The starting design was a 76-residue helical minibinder, modelled against a DUF1318 domain-containing protein from Motiliproteus sp. MSK22-1. Its second helix lay across a largely helical patch of the target, with the first helix touching one edge.

Target sequence: MIFGLLVGLTTSLPASALTLSEAKSAGLAGELPNGYLGSVHSNPSAELTNLINSINQKRRSAYSNSAKDAGVTLDIMEKRVGQRLIQRTPSGQYFKTPSGHWQKK

Starting binder: EEEEEEEEEVRELAEEILKFLREMKERGIITAEDVIEFLLLLMELKAAKKNPEKYEKYFNAMMEIYRKAKKKEEEQ

This is the structural model for those sequences.
């Protein structure tokens, strides 16, 4: 009888270390005019896609609450945040123009 | 432990100021843009809790909005 030893190696990889700061510095993600993140290049990695989606979900919740606090529509809040985040985008990082083109600051 | 207590105190202060700013906006003393700016800084403050220089900069900017609103109310 062969005794199959199933040794579960618990050496899990570290939780994803890709941060927004790293994604922006690498030119992978950038700010949209509507206050959300987008992938600068087509066919983003699953890791980048998950990061963007996760942050955008949190952003939408924050914008919804902030719009209520300021007494404006969600759309107004999203556009105001987008404008500010693009204004504050550091030199060398990406944002998307209203015409749909990625541009480096 | 002290870090969590300080964060809670800042959160409570920010909520109190936000209530005041909403009231000033409803009275027409400040604009929705002033409230939006405070909320943008608050979001940035929360994201900067590991960066003391940015944290202080955002906190001071938030307090400046409060101070200006208080001054405008007193001028009524």
């Amino acid at each position: 009888m062969i005794f199959g030893l199933l040794v579960g190696l618990t050496t899990s990889l570290p939780a994803s270390a890709l941060t927004l700061s790293e994604a922006k510095s690498a030119g992978l993600a950038g700010e949209l005019p509507n206050g959300y993140l987008g992938s600068v290049h087509s066919n983003p990695s699953a890791e980048l896609t998950n990061l963007i989606n996760s942050i955008n979900q949190k952003r939408r919740s924050a914008y919804s609450n902030s719009a209520k606090d300021a007494g404006v529509t969600l759309d107004i809040m999203e556009k105001r945040v987008g404008q500010r985040l693009i204004q504050r985008t550091p030199s060398g990082q990406y944002f998307k123009t209203p015409s749909g083109h990625w541009q480096k600051k | 432990e002290e870090e969590e207590e300080e964060e809670e105190e800042v959160r409570e202060l920010a909520e109190e100021i936000l209530k005041f700013l909403r009231e000033m906006k409803e009275r027409g003393i400040i604009t929705a843009e002033d409230v939006i700016e405070f909320l943008l800084l608050l979001m940035e403050l929360k994201a900067a809790k590991k960066n003391p220089e940015k944290y202080e900069k955002y906190f001071n900017a938030m307090m400046e909005i409060y101070r200006k609103a208080k001054k405008k109310e007193e001028e009524q």

In the middle, binder Val35, Ile36, Leu39 and Leu40 rested against target Ser66, Ala70, Met77, Val81 and nearby arginines. Binder Glu33, Glu37 and Glu44 formed salt bridges with target Arg80, Arg84 and Arg88, respectively. From the first helix, Leu18 and Arg22 met target Asp69, while Lys25 reached the backbone of target Ala70.

All structures and binding effects here were computed rather than measured, so they could be mistaken. Each step made one swap in the binder and was compared with the reference, meaning the best design up to then.

Glu44→Leu left a much weaker binder in the prediction. The glutamate had paired with target Arg88, and with leucine the model found no reliable way to dock. Removing a negative charge opposite that arginine was the likely problem.

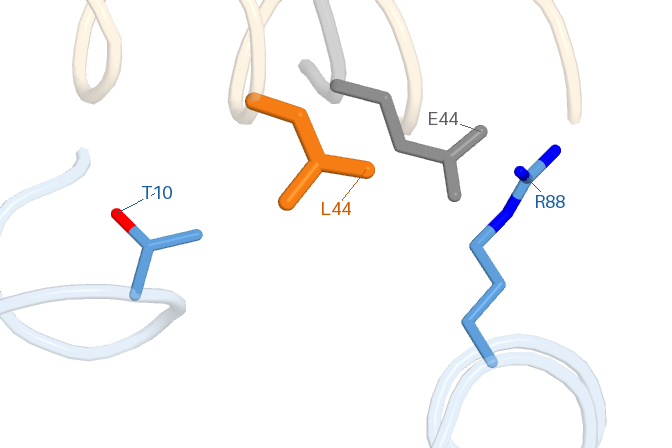
Glu44→Leu near target Thr10 and Arg88, with the old side chain in gray, the new one in orange and target residues in blue. Throughout, dashed lines are the polar contacts of just the one model drawn; the description keeps to bonds found in a majority of the models.

Ile36→Arg was predicted to be highly detrimental to binding. Isoleucine had nestled against target Met77 and Arg80, and the variant had no trustworthy placement. A long, positive side chain presumably suited neither the greasy methionine nor the like-charged arginine.

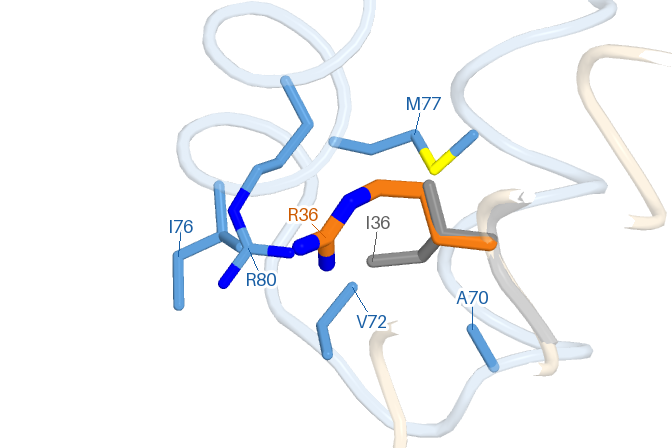
Ile36→Arg overlaid on the earlier pose, with target Ala70, Val72, Ile76, Met77 and Arg80.

Predicted affinity fell sharply after Ile36→Leu. Leucine is as large and about as hydrophobic as isoleucine, yet the model could no longer settle on a complex. That suggested the spot beside target Met77 and Arg80 was sensitive to shape, since isoleucine branches closer to the backbone.

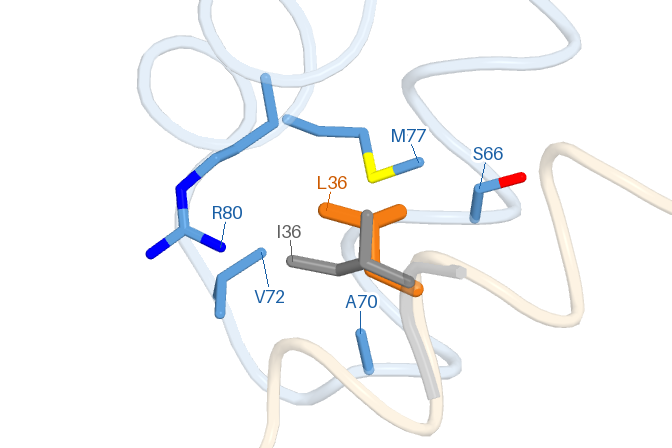
Ile36→Leu overlaid on the earlier pose, with target Ser66, Ala70, Val72, Met77 and Arg80.

In the Arg22→Asn variant, modelled binding was weaker than in the reference. Arginine had leaned against target Asp69 and formed a salt bridge with it. The short, neutral asparagine managed only a hydrogen bond to that residue's backbone, apparently a poor substitute for the charge pair.

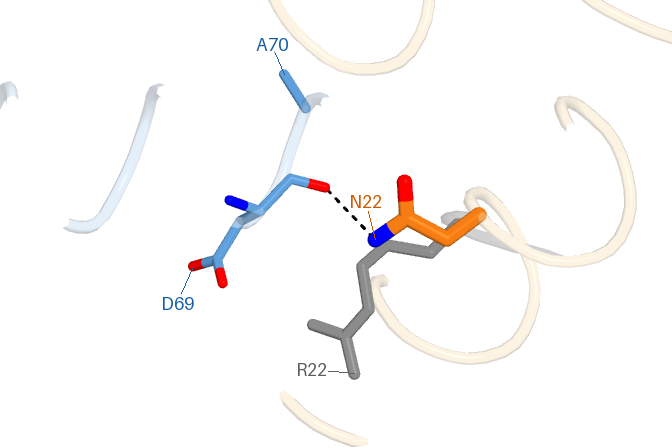
Arg22→Asn beside target Asp69 and Ala70.

Glu37→His gave a weaker predicted binder. The salt bridge to target Arg84 disappeared, histidine found no lasting partner, and binder Ile36 lost touch with target Met77. A mostly neutral ring probably offered the arginine little, and the disturbance seemed to spread to the neighbouring packing.

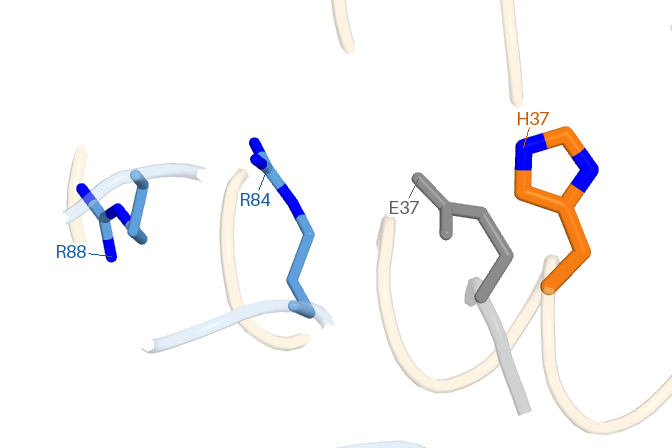
Glu37→His with target Arg84 and Arg88.

Glu44→Asp was predicted to be highly beneficial, and it became the reference. Where glutamate had bridged only to target Arg88, aspartate lay against both Arg84 and Arg88 and formed salt bridges with each. Binder Met43 also gained contact with target Arg84 and Leu85, as did binder Ile36 with target Ala70. Keeping the charge on a side chain one carbon shorter may have let the helix sit more snugly.

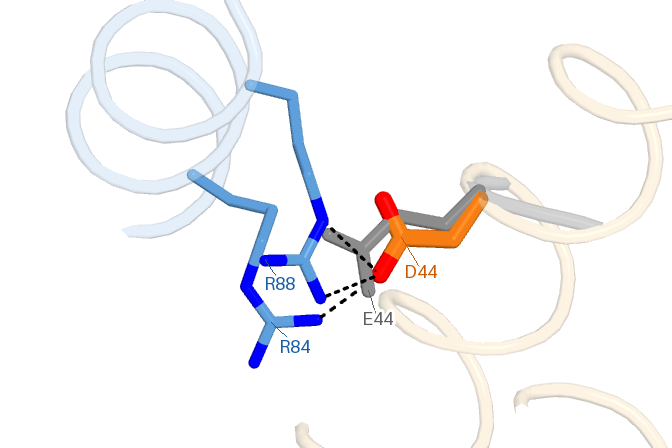
Glu44→Asp with target Arg84 and Arg88, the old binder overlaid on the new pose.

Computed affinity dropped after Met43→Leu. Methionine had stretched across target Val81, Arg84 and Leu85, whereas leucine reached only Leu85. Binder Ile36 also slipped away from target Met77. The longer, more flexible methionine seemed better able to cover this surface.

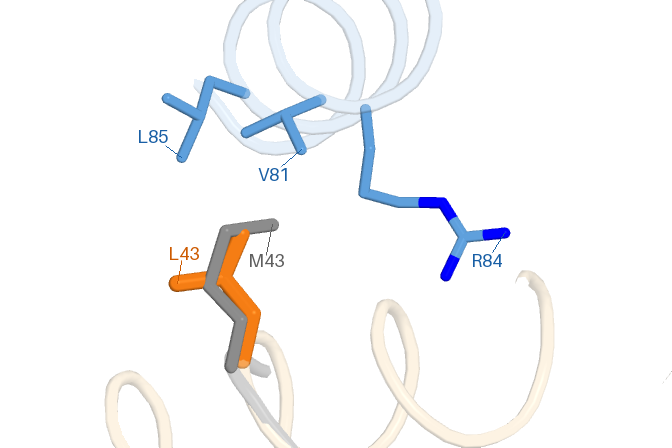
Met43→Leu against target Val81, Arg84 and Leu85.

With Arg22→Lys, modelled binding was stronger than in the reference, so this swap was carried forward alongside Asp44. Lysine kept both the close contact and the salt bridge with target Asp69. Elsewhere, binder Leu18 lost contact with Asp69, and binder Ile36 with target Ala70. Together with the asparagine result, this pointed to the value of a positive charge here, though the contacts did not explain lysine's advantage over arginine.

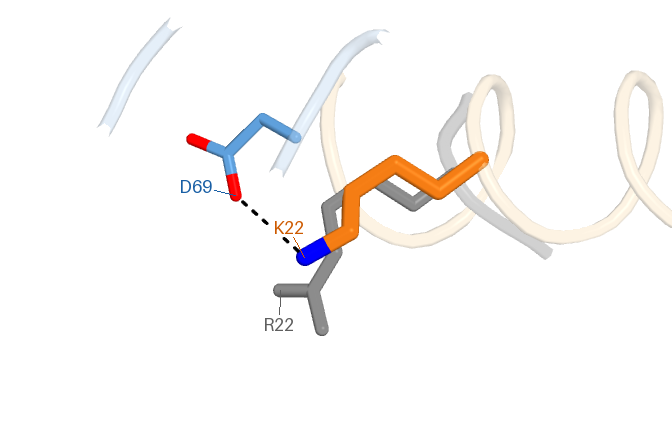
Arg22→Lys facing target Asp69.

Leu39→His left a binder predicted to be about equally good, and the reference stayed as it was. Leucine had rested against target Ser66, while histidine touched and hydrogen-bonded to both Ser66 and Asp69. Binder Val35 picked up target Asp69, and Ile36 regained Ala70. The added contacts brought no clear benefit, perhaps because burying polar groups costs them their hydrogen bonds to water.

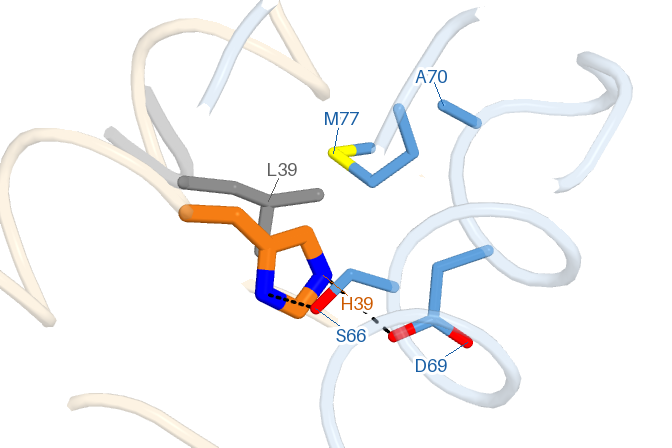
Leu39→His among target Ser66, Asp69, Ala70 and Met77.

Tyr58→Phe, in the binder's third helix, was predicted to hurt binding. Tyrosine had both lain against target Arg88 and hydrogen-bonded to it. Phenylalanine kept the ring contact but lacked the hydroxyl for that bond, and binder Asp44 no longer pressed against target Arg84. The hydroxyl plausibly helped organise this cluster of charges.

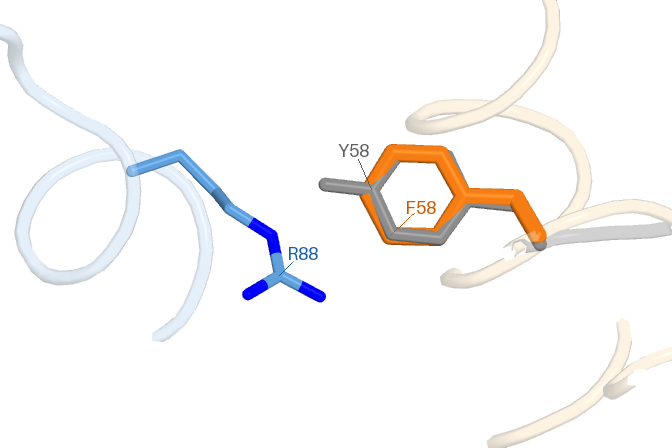
Tyr58→Phe next to target Arg88.

Expected affinity was greatly reduced after Ile36→Ala. In the reference, isoleucine fitted against target Val72, Met77 and Arg80, and trimming it to a methyl group left no dependable docking. With arginine and leucine also faring badly, the position appeared to need isoleucine's particular combination of bulk, shape and hydrophobicity.

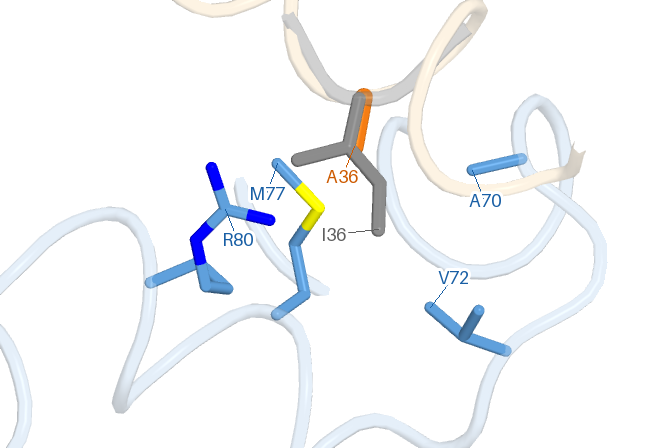
Ile36→Ala overlaid on the earlier pose, with target Ala70, Val72, Met77 and Arg80.

In the Lys25→Trp variant, predicted binding was far weaker than in the reference. Lysine had lain against target Ala70, just before the loop at Gly71. With tryptophan the binder's position became too uncertain to interpret, though a broad, rigid ring may simply not have fitted there.

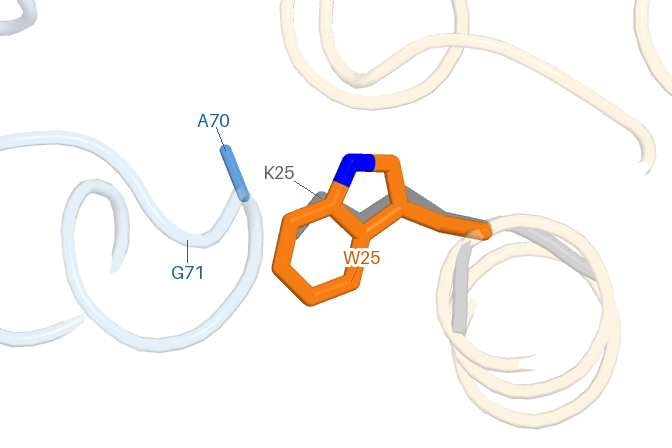
Lys25→Trp overlaid on the earlier pose, near target Ala70 and Gly71.

Lys71→Glu left the binder's predicted strength about the same and was not kept. Neither side chain at this third-helix position made sustained contact with the target, which probably explained why even a charge reversal mattered so little.

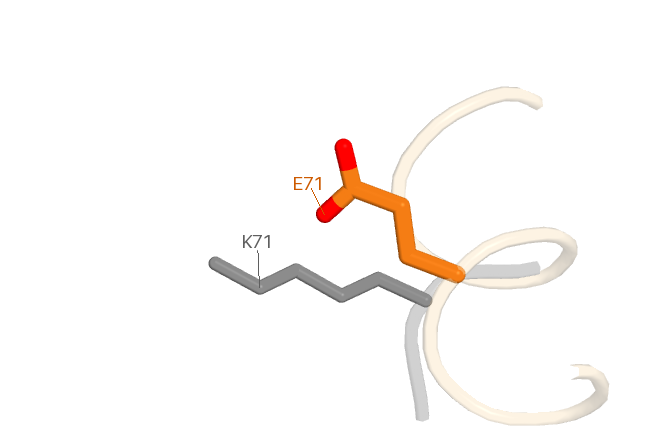
Lys71→Glu on the binder, with no target residue close enough to be drawn.

Lys25→Arg was predicted to be roughly neutral, so lysine stayed. Arginine preserved the contact with target Ala70 and added a hydrogen bond to its backbone, while binder Leu18 returned to target Asp69. Set against tryptophan, this suggested that either slender, positive side chain would do, with no clear reward for the extra bond.

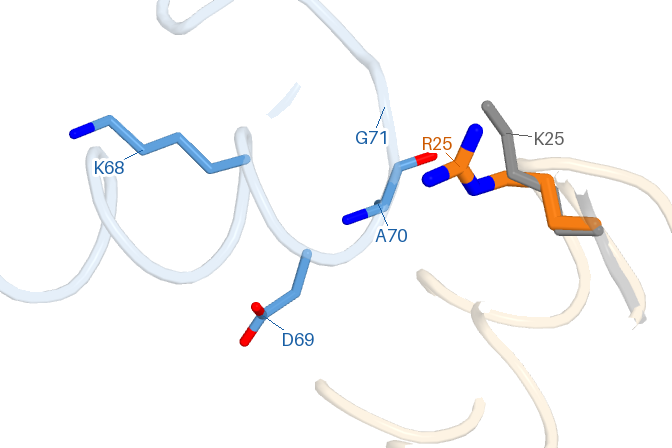
Lys25→Arg alongside target Lys68, Asp69, Ala70 and Gly71.

Modelled affinity dropped steeply after Leu39→Val. Valine touched target Asp69 and Ala70 as well as leucine's partner, Ser66, but binder Met43 lost its whole hold on target Val81, Arg84 and Leu85. Leucine and histidine both reach farther and branch later than valine, so the stubbier residue may have shifted the helix and lifted Met43 away.

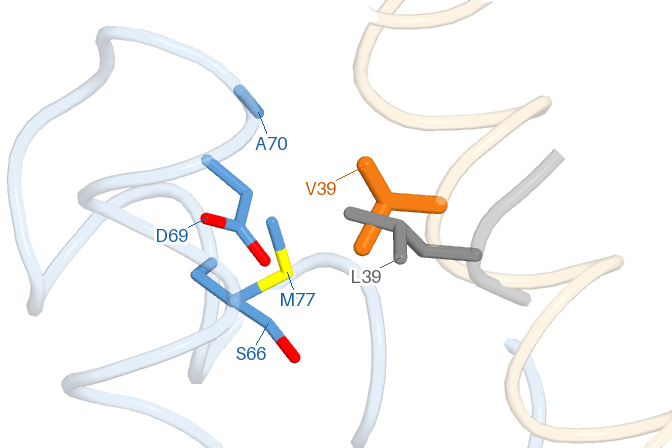
Leu39→Val among target Ser66, Asp69, Ala70 and Met77.

With Glu33→Asp, computed binding was about as strong as in the reference, which was retained. Both acids formed the salt bridge with target Arg80. Length evidently mattered less here than at binder position 44.

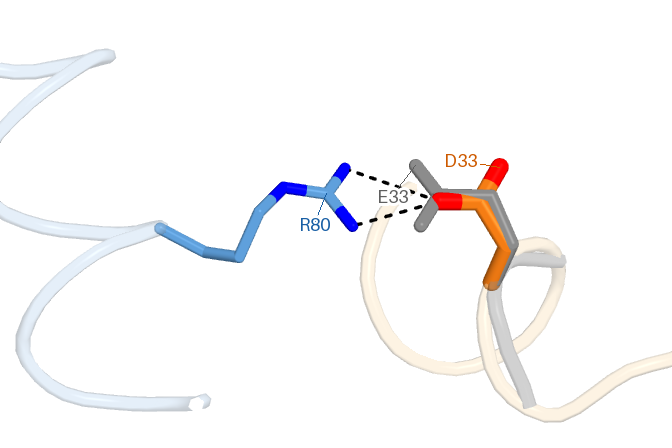
Glu33→Asp opposite target Arg80.

Ala32→Val made for a weaker predicted binder. Alanine had only grazed target Ala70 and Val72. Valine made firmer contact with Ala70, and binder Leu18 regained target Asp69. However, binder Lys25 lost target Ala70, Ile36 lost target Val72, and Asp44 lost its packing against target Arg84. The extra bulk probably acted as a wedge.

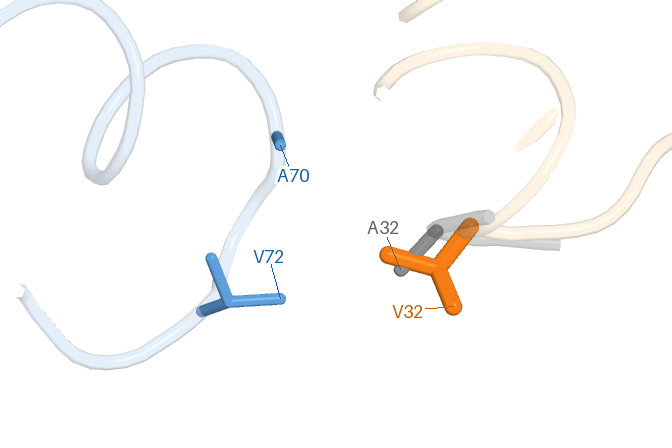
Ala32→Val beside target Ala70 and Val72.

The best design overall was Arg22→Lys/Glu44→Asp, which had a confidently modelled interface and was predicted to bind far better than the starting design.

Final binder: EEEEEEEEEVRELAEEILKFLKEMKERGIITAEDVIEFLLLLMDLKAAKKNPEKYEKYFNAMMEIYRKAKKKEEEQ

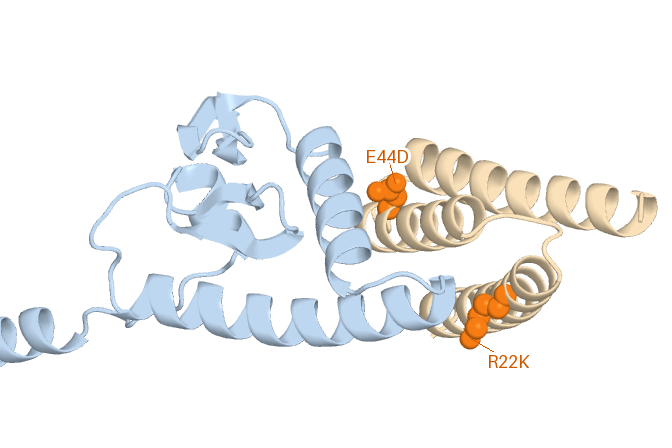
The final complex, with the target in pale blue, the binder in pale orange and the side chains that differ from the start as orange spheres.

For this target, the predictions favored a closely fitted hydrophobic centre on the binder's second helix. That meant Ile36 against target Val72, Met77 and Arg80, and Met43 across target Val81, Arg84 and Leu85. Binder Val35 and Leu40 were part of that surface but were never varied. Position 39 accepted leucine or histidine, and position 32 did better as a small alanine.

Around the centre, the predictions favored acids facing the target's arginines: either acid at binder position 33 for Arg80, glutamate at 37 for Arg84, and above all aspartate at 44 for Arg84 and Arg88, supported by the hydroxyl of binder Tyr58. On the other side, they favored lysine at 22 for target Asp69, and lysine or arginine at 25 beside target Ala70. They argued against removing the charge at 22, 37 or 44, adding bulk at 25 or 32, putting valine at 39, and assuming that leucine could stand in for Ile36 or Met43.